Interviewer: An isoleucine sits just ahead of a pair of glycines in a loop at this binding site. The target is an ArnR1-like winged helix-turn-helix domain-containing protein from a Candidatus Woesearchaeota archaeon, possibly just one domain of it.

Its sequence is: MKEAFKATILEFLLKKNCIGGAHTPLDRVKSCIELHSKQDKKEFEQALDELVKENWVISASKRTGKGTDTHLSLNPRTLNQISEYLRTH

The starting nanobody is: QVQLVESGGGLVQAGGSLRLSCAASGRTESFVYMGWFRQAPGKEREFVAVVAVRSSNTDYAHSVKGRFTISRDNAKNTVYLQMNSLKPEDTAVYYCAVLSRLEDGRYAMYWGQGTQVTVSS

How do they meet?

Designer: Every structure and outcome here is computed, so even a plausible effect on binding remains unmeasured. That isoleucine is target I19, touched by the nanobody's Y33 and V50. CDR3 lies against target helices carrying L14, L79 and L86, while framework F47 and W111 reach target P76, R77 and N80. Numbering runs sequentially along each chain, without an antibody scheme. Changes are always in the nanobody, and the residues they touch are the target's.

Interviewer: Take A52L/S55T/Y107D. In CDR2, A52 and S55 rest on target N17, while Y107 in CDR3 lies against E11, L14 and L86.

Designer: This mutant scores far below the start, with no reliable binding pose. Aspartate would replace a ring on leucines with a negative charge near E11, a plausible cost, though the other changes may contribute.

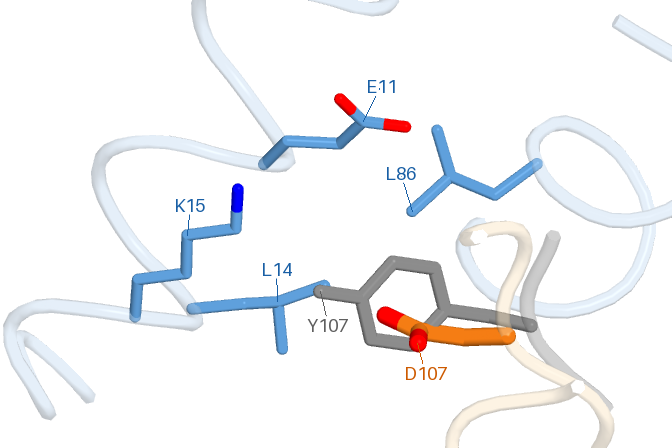
Y107D is laid onto the starting pose near E11, L14 and L86, with the old side chain gray, the new orange and target residues blue. Each close-up shows one of several predicted models, with close polar atoms joined by dashes; a bond that most other predictions lack is treated as absent in the text.

Interviewer: What about A52T/R106E/M109F? A52 touches target N17, R106 lies against R87 and hydrogen-bonds to its backbone, and M109 meets L79.

Designer: Together they are expected to hurt badly, and the binding position becomes uncertain. Glutamate cannot donate arginine's side-chain hydrogen bond, but either bulkier replacement could also fit poorly.

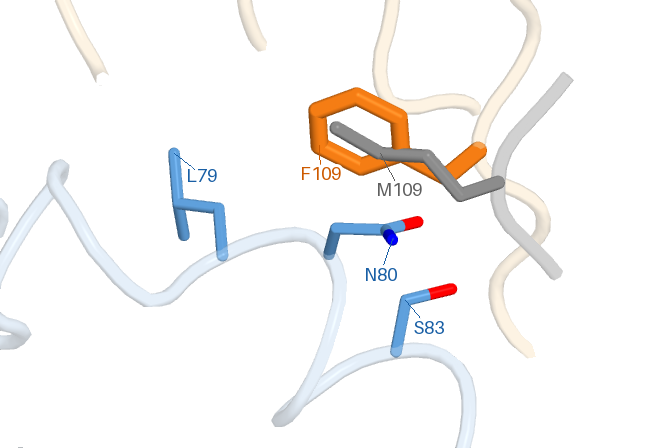
M109F is shown with target L79, N80 and S83.

Interviewer: Y33F removes a hydroxyl in CDR1, where the tyrosine contacts target L14 and I19.

Designer: It scores far above the start and becomes the current lead. F33 keeps those partners and adds N17, L74 and L79, while V50 reaches P76. Some contacts elsewhere fade, including Y107's with E11. The ring probably settles into this hydrophobic patch more easily without a hydroxyl to bury.

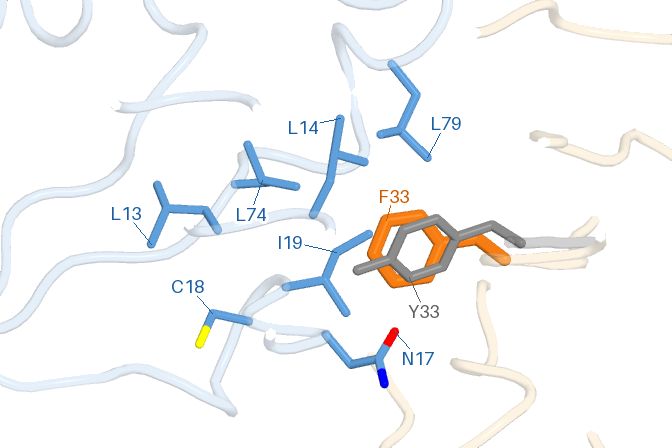
Y33F is shown among target L14, N17, I19, L74 and L79.

Interviewer: And F33N/L99G/A108T? F33 occupies that patch, L99 in CDR3 touches target L14 and L79, and A108 grazes S83.

Designer: The mutant falls far below the current lead, without a dependable pose. Asparagine and glycine both remove hydrophobic surface, which likely leaves the target's leucines poorly covered.

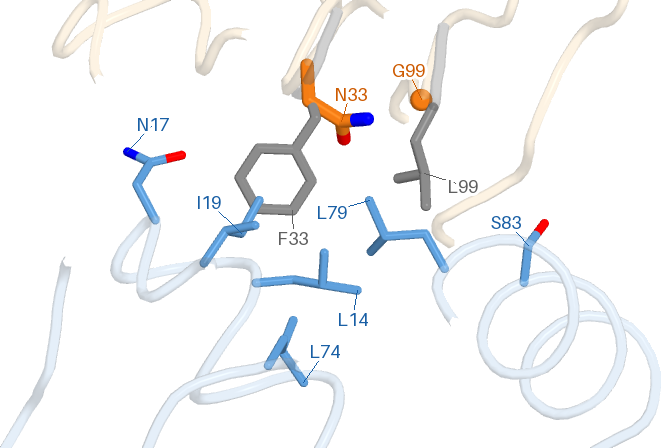
F33N and L99G are shown near target L14, I19, L74 and L79.

Interviewer: In V50F/D59G/L99Q, the valine contacts target I19 and P76, the aspartate G20, and the leucine L14 and L79.

Designer: The combination is expected to hurt greatly, and no clear pose emerges. Phenylalanine may crowd the target loop, glycine may loosen CDR2, and glutamine puts a polar group beside leucines. These effects cannot be separated.

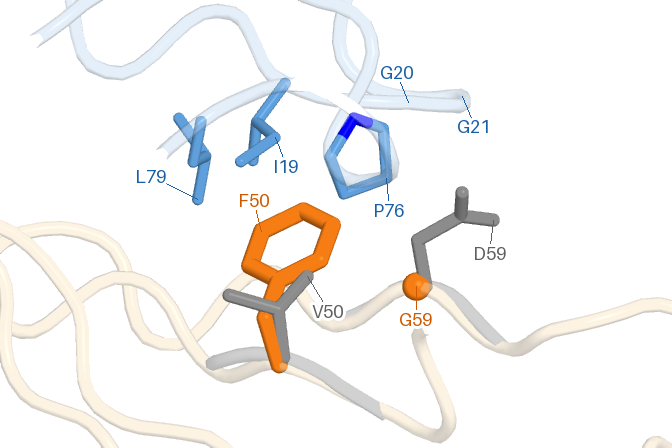
V50F and D59G are laid onto the earlier pose near target I19, G20 and P76.

Interviewer: How does D59N fare? The aspartate sits against target G20.

Designer: It scores far below the current lead, and the predicted complex becomes unreliable. The shape hardly changes, so charge or hydrogen-bonding ability may matter, but the contacts don't explain it.

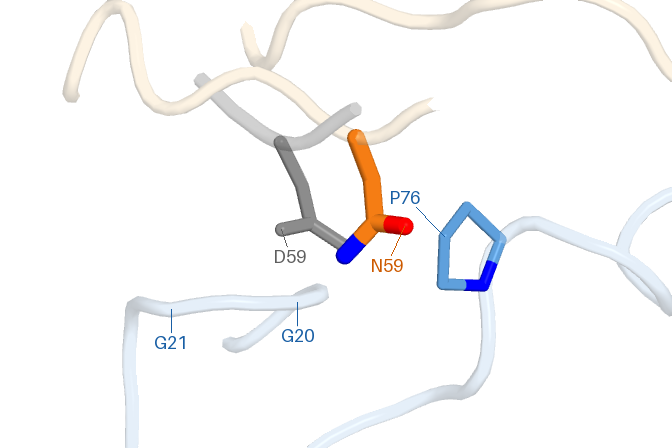
D59N is shown beside target G20, G21 and P76.

Interviewer: F33L puts leucine where the ring touches target L14, N17, I19, L74 and L79.

Designer: That is expected to hurt considerably. L33 retains only I19 and L79. Small gains elsewhere come with the loss of V50's contact with P76 and L99's with L79. Being hydrophobic seems insufficient here, as the patch appears to need the ring's breadth.

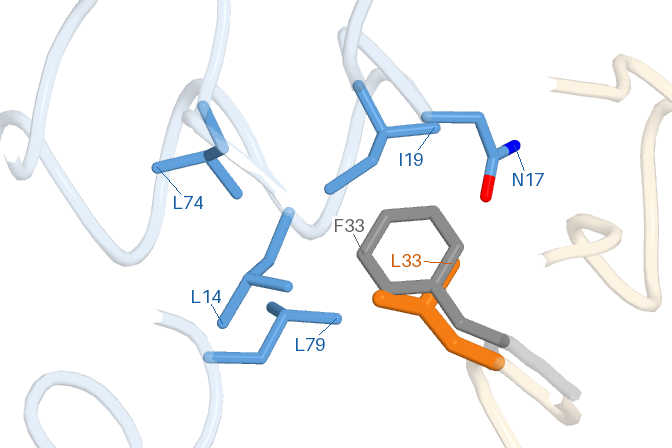
F33L is shown with target L14, N17, I19, L74 and L79.

Interviewer: Consider V32T/S55F/L99Y. V32 in CDR1 brushes target L14 and N17, S55 skims N17, and L99 contacts L14 and L79.

Designer: The score lands far below the current lead's, with no trustworthy pose. The added aromatic rings may need more room than the site offers, although threonine's polarity could contribute.

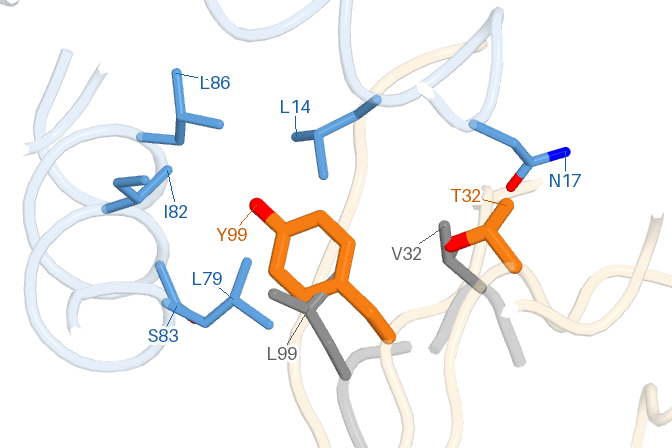
L99Y and V32T are shown near target L14, N17 and L79.

Interviewer: What of N57P/L99V/A108S? N57 in CDR2 now rests on target A22, L99 on L14 and L79, and A108 just reaches S83.

Designer: This mutant scores above the current lead and replaces it. P57 keeps A22, V99 keeps only L79, and S108 lightly touches S83 and R87. Elsewhere, S55 hydrogen-bonds to N17, M109 reaches N80, and Y107 forms a backbone-to-backbone hydrogen bond with R87. Proline may stiffen CDR2 while valine lets CDR3 settle, but no change can be credited individually.

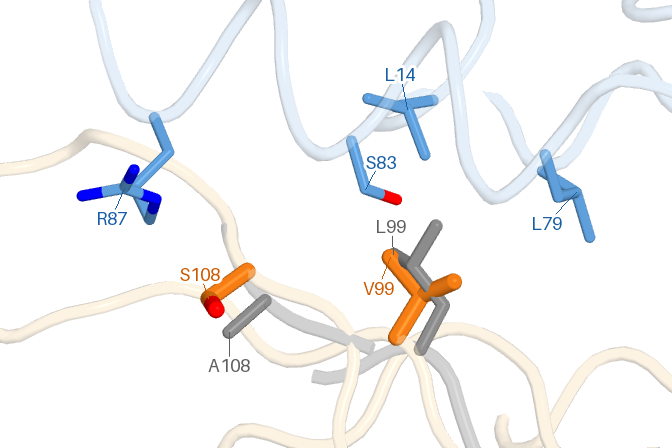
L99V and A108S are shown with target L14, L79, S83 and R87.

Interviewer: Then F33L/A52H/L102S? F33 covers target L14, N17, I19 and L74, A52 meets N17, and L102 has no consistent partner.

Designer: It scores far below the new lead and has no well-defined pose. F33L is already costly alone, so it is a likely contributor. Histidine might also crowd N17.

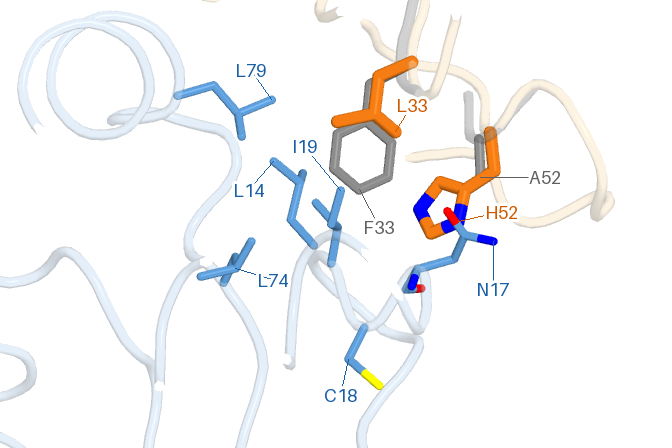
F33L and A52H are shown near target L14, N17, I19 and L74.

Interviewer: With V32S/R101Y/M109H, V32 starts against target L14, R101 near the similarly positive K15, and M109 against L79 and N80.

Designer: These changes are expected to hurt severely, leaving the pose unresolved. Any relief from charge repulsion may be outweighed by placing more polar side chains against both leucines.

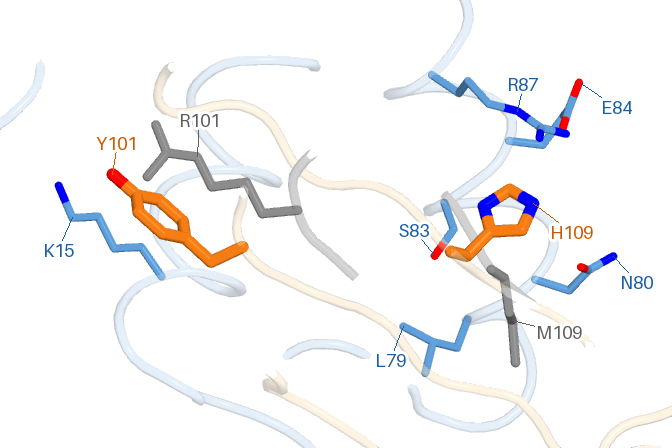
M109H and R101Y are shown near target K15, L79 and N80.

Interviewer: R106K keeps the charge of an arginine that lies on target R87 and hydrogen-bonds to its backbone.

Designer: It scores below the current lead. Lysine preserves both interactions, but neighbouring Y107 loses its backbone bond to R87. Arginine's broader tip may hold this stretch of CDR3 in better alignment.

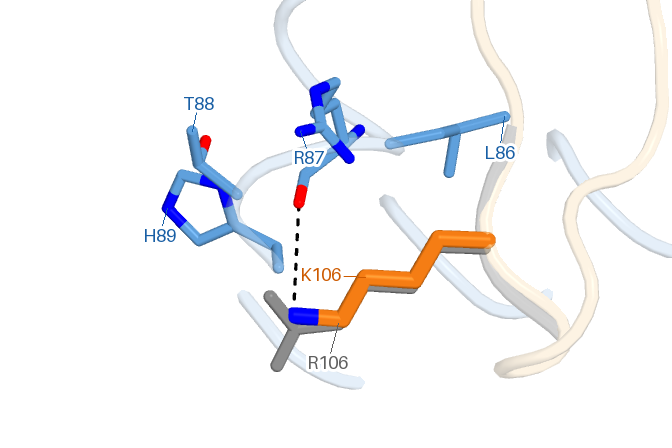
R106K is shown beside target L86, R87, T88 and H89.

Interviewer: And V50Y, where the valine contacts target I19?

Designer: The mutant scores far below the current lead, with no convincing pose. Together with the earlier mutant containing V50F, this suggests too little room for a ring against the target loop.

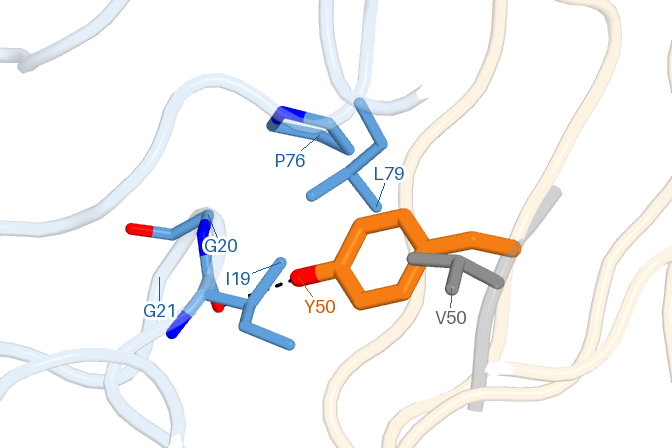
V50Y is shown near target I19, G20 and P76.

Interviewer: S108L enlarges a residue that only skims target S83 and R87.

Designer: It is expected to hurt a great deal. Leucine touches the same residues just as lightly, and Y107's backbone bond to R87 disappears. The bulk may displace CDR3 without adding useful packing.

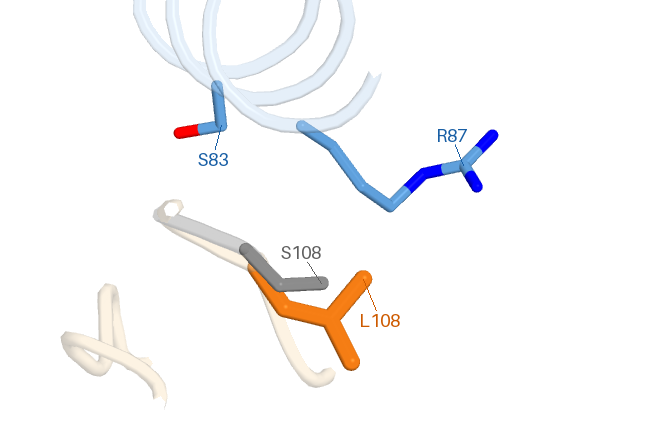
S108L is shown beside target S83 and R87.

Interviewer: How about S55A/R101Q/E103R? S55 hydrogen-bonds to target N17, R101 sits near K15, and E103 has no regular contact.

Designer: This combination is expected to help and becomes the current lead. A55 rests on N17 without the hydrogen bond, Q101 grazes K15, and R103 still has no steady partner. Removing the repulsion with K15 is a plausible reason, though that change is never isolated.

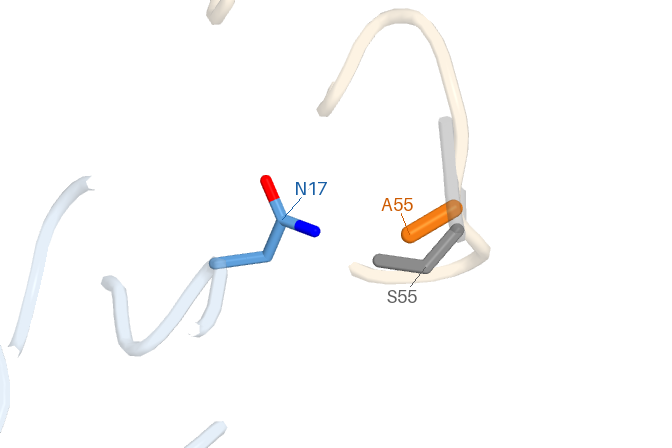
S55A is shown beside target N17.

Interviewer: Y107F removes the hydroxyl from a tyrosine that lies on target L14 and L86 and bonds to R87 through its backbone.

Designer: It scores below the current lead. F107 keeps all those interactions and adds contact with E11 and K15, so the contacts don't explain the drop. The hydroxyl may simply suit those charged neighbours better.

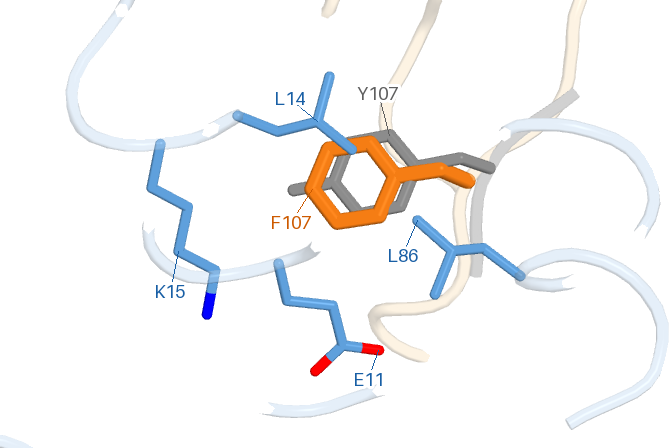
Y107F is shown with target E11, L14, K15 and L86.

Interviewer: Take A55D/D59Y/Y107N. A55 touches target N17, D59 meets G20 and P76, and Y107 has its contacts with L14, L86 and R87.

Designer: The mutant comes in far below the current lead, lacking a credible pose. It gives up both the aspartate and the ring on the leucines, and either loss could matter.

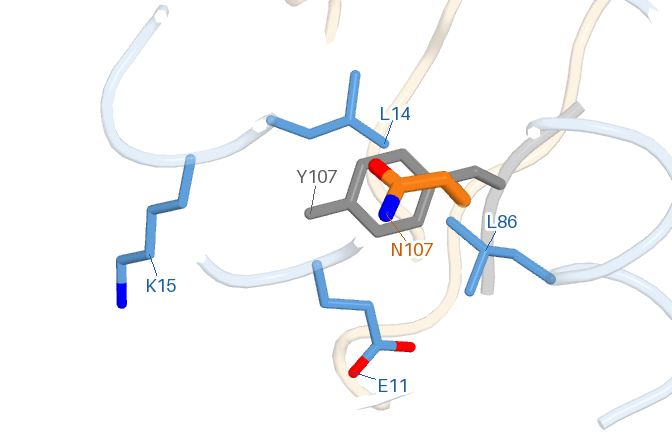
Y107N is shown near target E11, L14, K15 and L86.

Interviewer: What about V32L/F33M/Y107Q? V32 brushes target L14 and N17, F33 covers those plus I19 and L74, and Y107 reaches L14, L86 and R87.

Designer: They are expected to hurt heavily. L32 stays in light contact, M33 keeps only L14 and I19, and Q107 keeps only L14, losing the backbone bond. Flexible chains probably cannot cover the surface that the rings do.

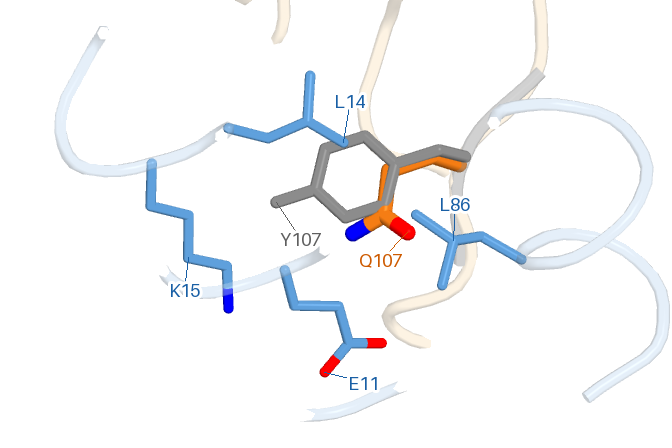
Y107Q is shown near target E11, L14, K15 and L86.

Interviewer: And A52G/Y107F/S108R? A52 rests on target N17, Y107 on L14 and L86 with its bond to R87, and S108 skims S83 and R87.

Designer: This mutant scores below the current lead. G52 only grazes N17, and A55 loses it, although V53 gains a backbone hydrogen bond there. F107 adds E11 and K15 but loses the bond to R87, R108 brushes only S83, and R106 stops packing against R87. As with leucine, bulk at 108 may disturb CDR3, but Y107F also costs something alone.

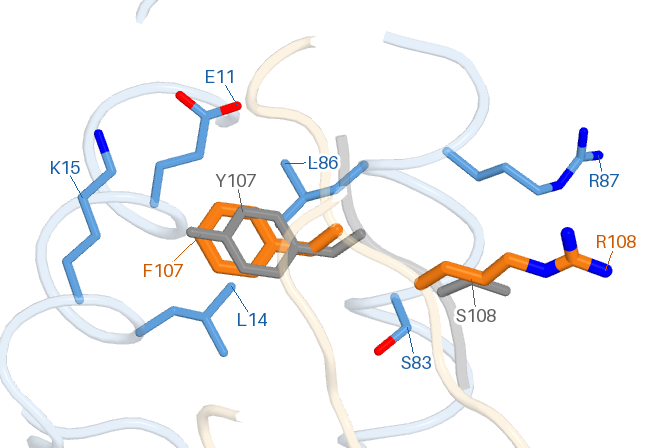
Y107F and S108R are shown near target L14, S83, L86 and R87.

Interviewer: Which design is best overall?

Designer: The one carrying Y33F/S55A/N57P/L99V/R101Q/E103R/A108S. It scores far above the start and has a confidently predicted interface.

Its sequence is: QVQLVESGGGLVQAGGSLRLSCAASGRTESFVFMGWFRQAPGKEREFVAVVAVRASPTDYAHSVKGRFTISRDNAKNTVYLQMNSLKPEDTAVYYCAVVSQLRDGRYSMYWGQGTQVTVSS

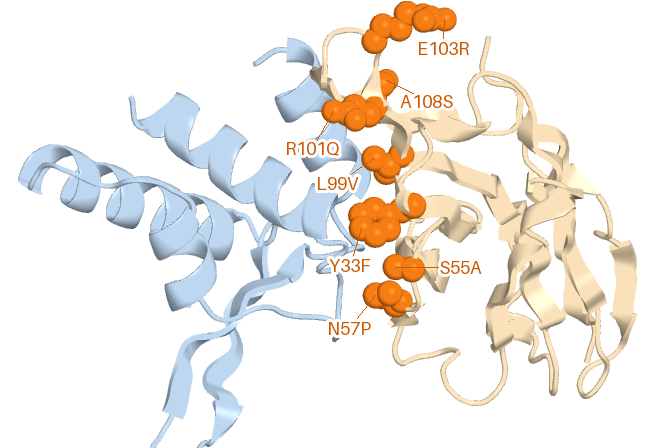
The final complex shows the target in pale blue, the nanobody in pale orange and side chains differing from the start as orange spheres.

Interviewer: What does this target want from a binder?

Designer: The predictions favor aromatic rings suited to their surroundings: phenylalanine at nanobody position 33, over target L14, I19 and L74, and tyrosine at 107, over target L14 and L86. They favor arginine at 106 and a small residue at 108, which appear to support backbone bonding to target R87.

Along the target loop from N17 to A22, they favor compact V50 and the aspartate at 59, with A52, A55 and P57 fitting alongside. The nanobody's V99 and M109 cover target L79, F47 meets P76 and R77, and W111 hydrogen-bonds to N80. A neutral residue at 101, facing target K15, looks useful, though it comes only as part of a group.

The changes to avoid, by these predictions, are losing either ring, adding bulk at 50 or 108, replacing D59 and, less certainly, putting polar side chains against the target's leucines.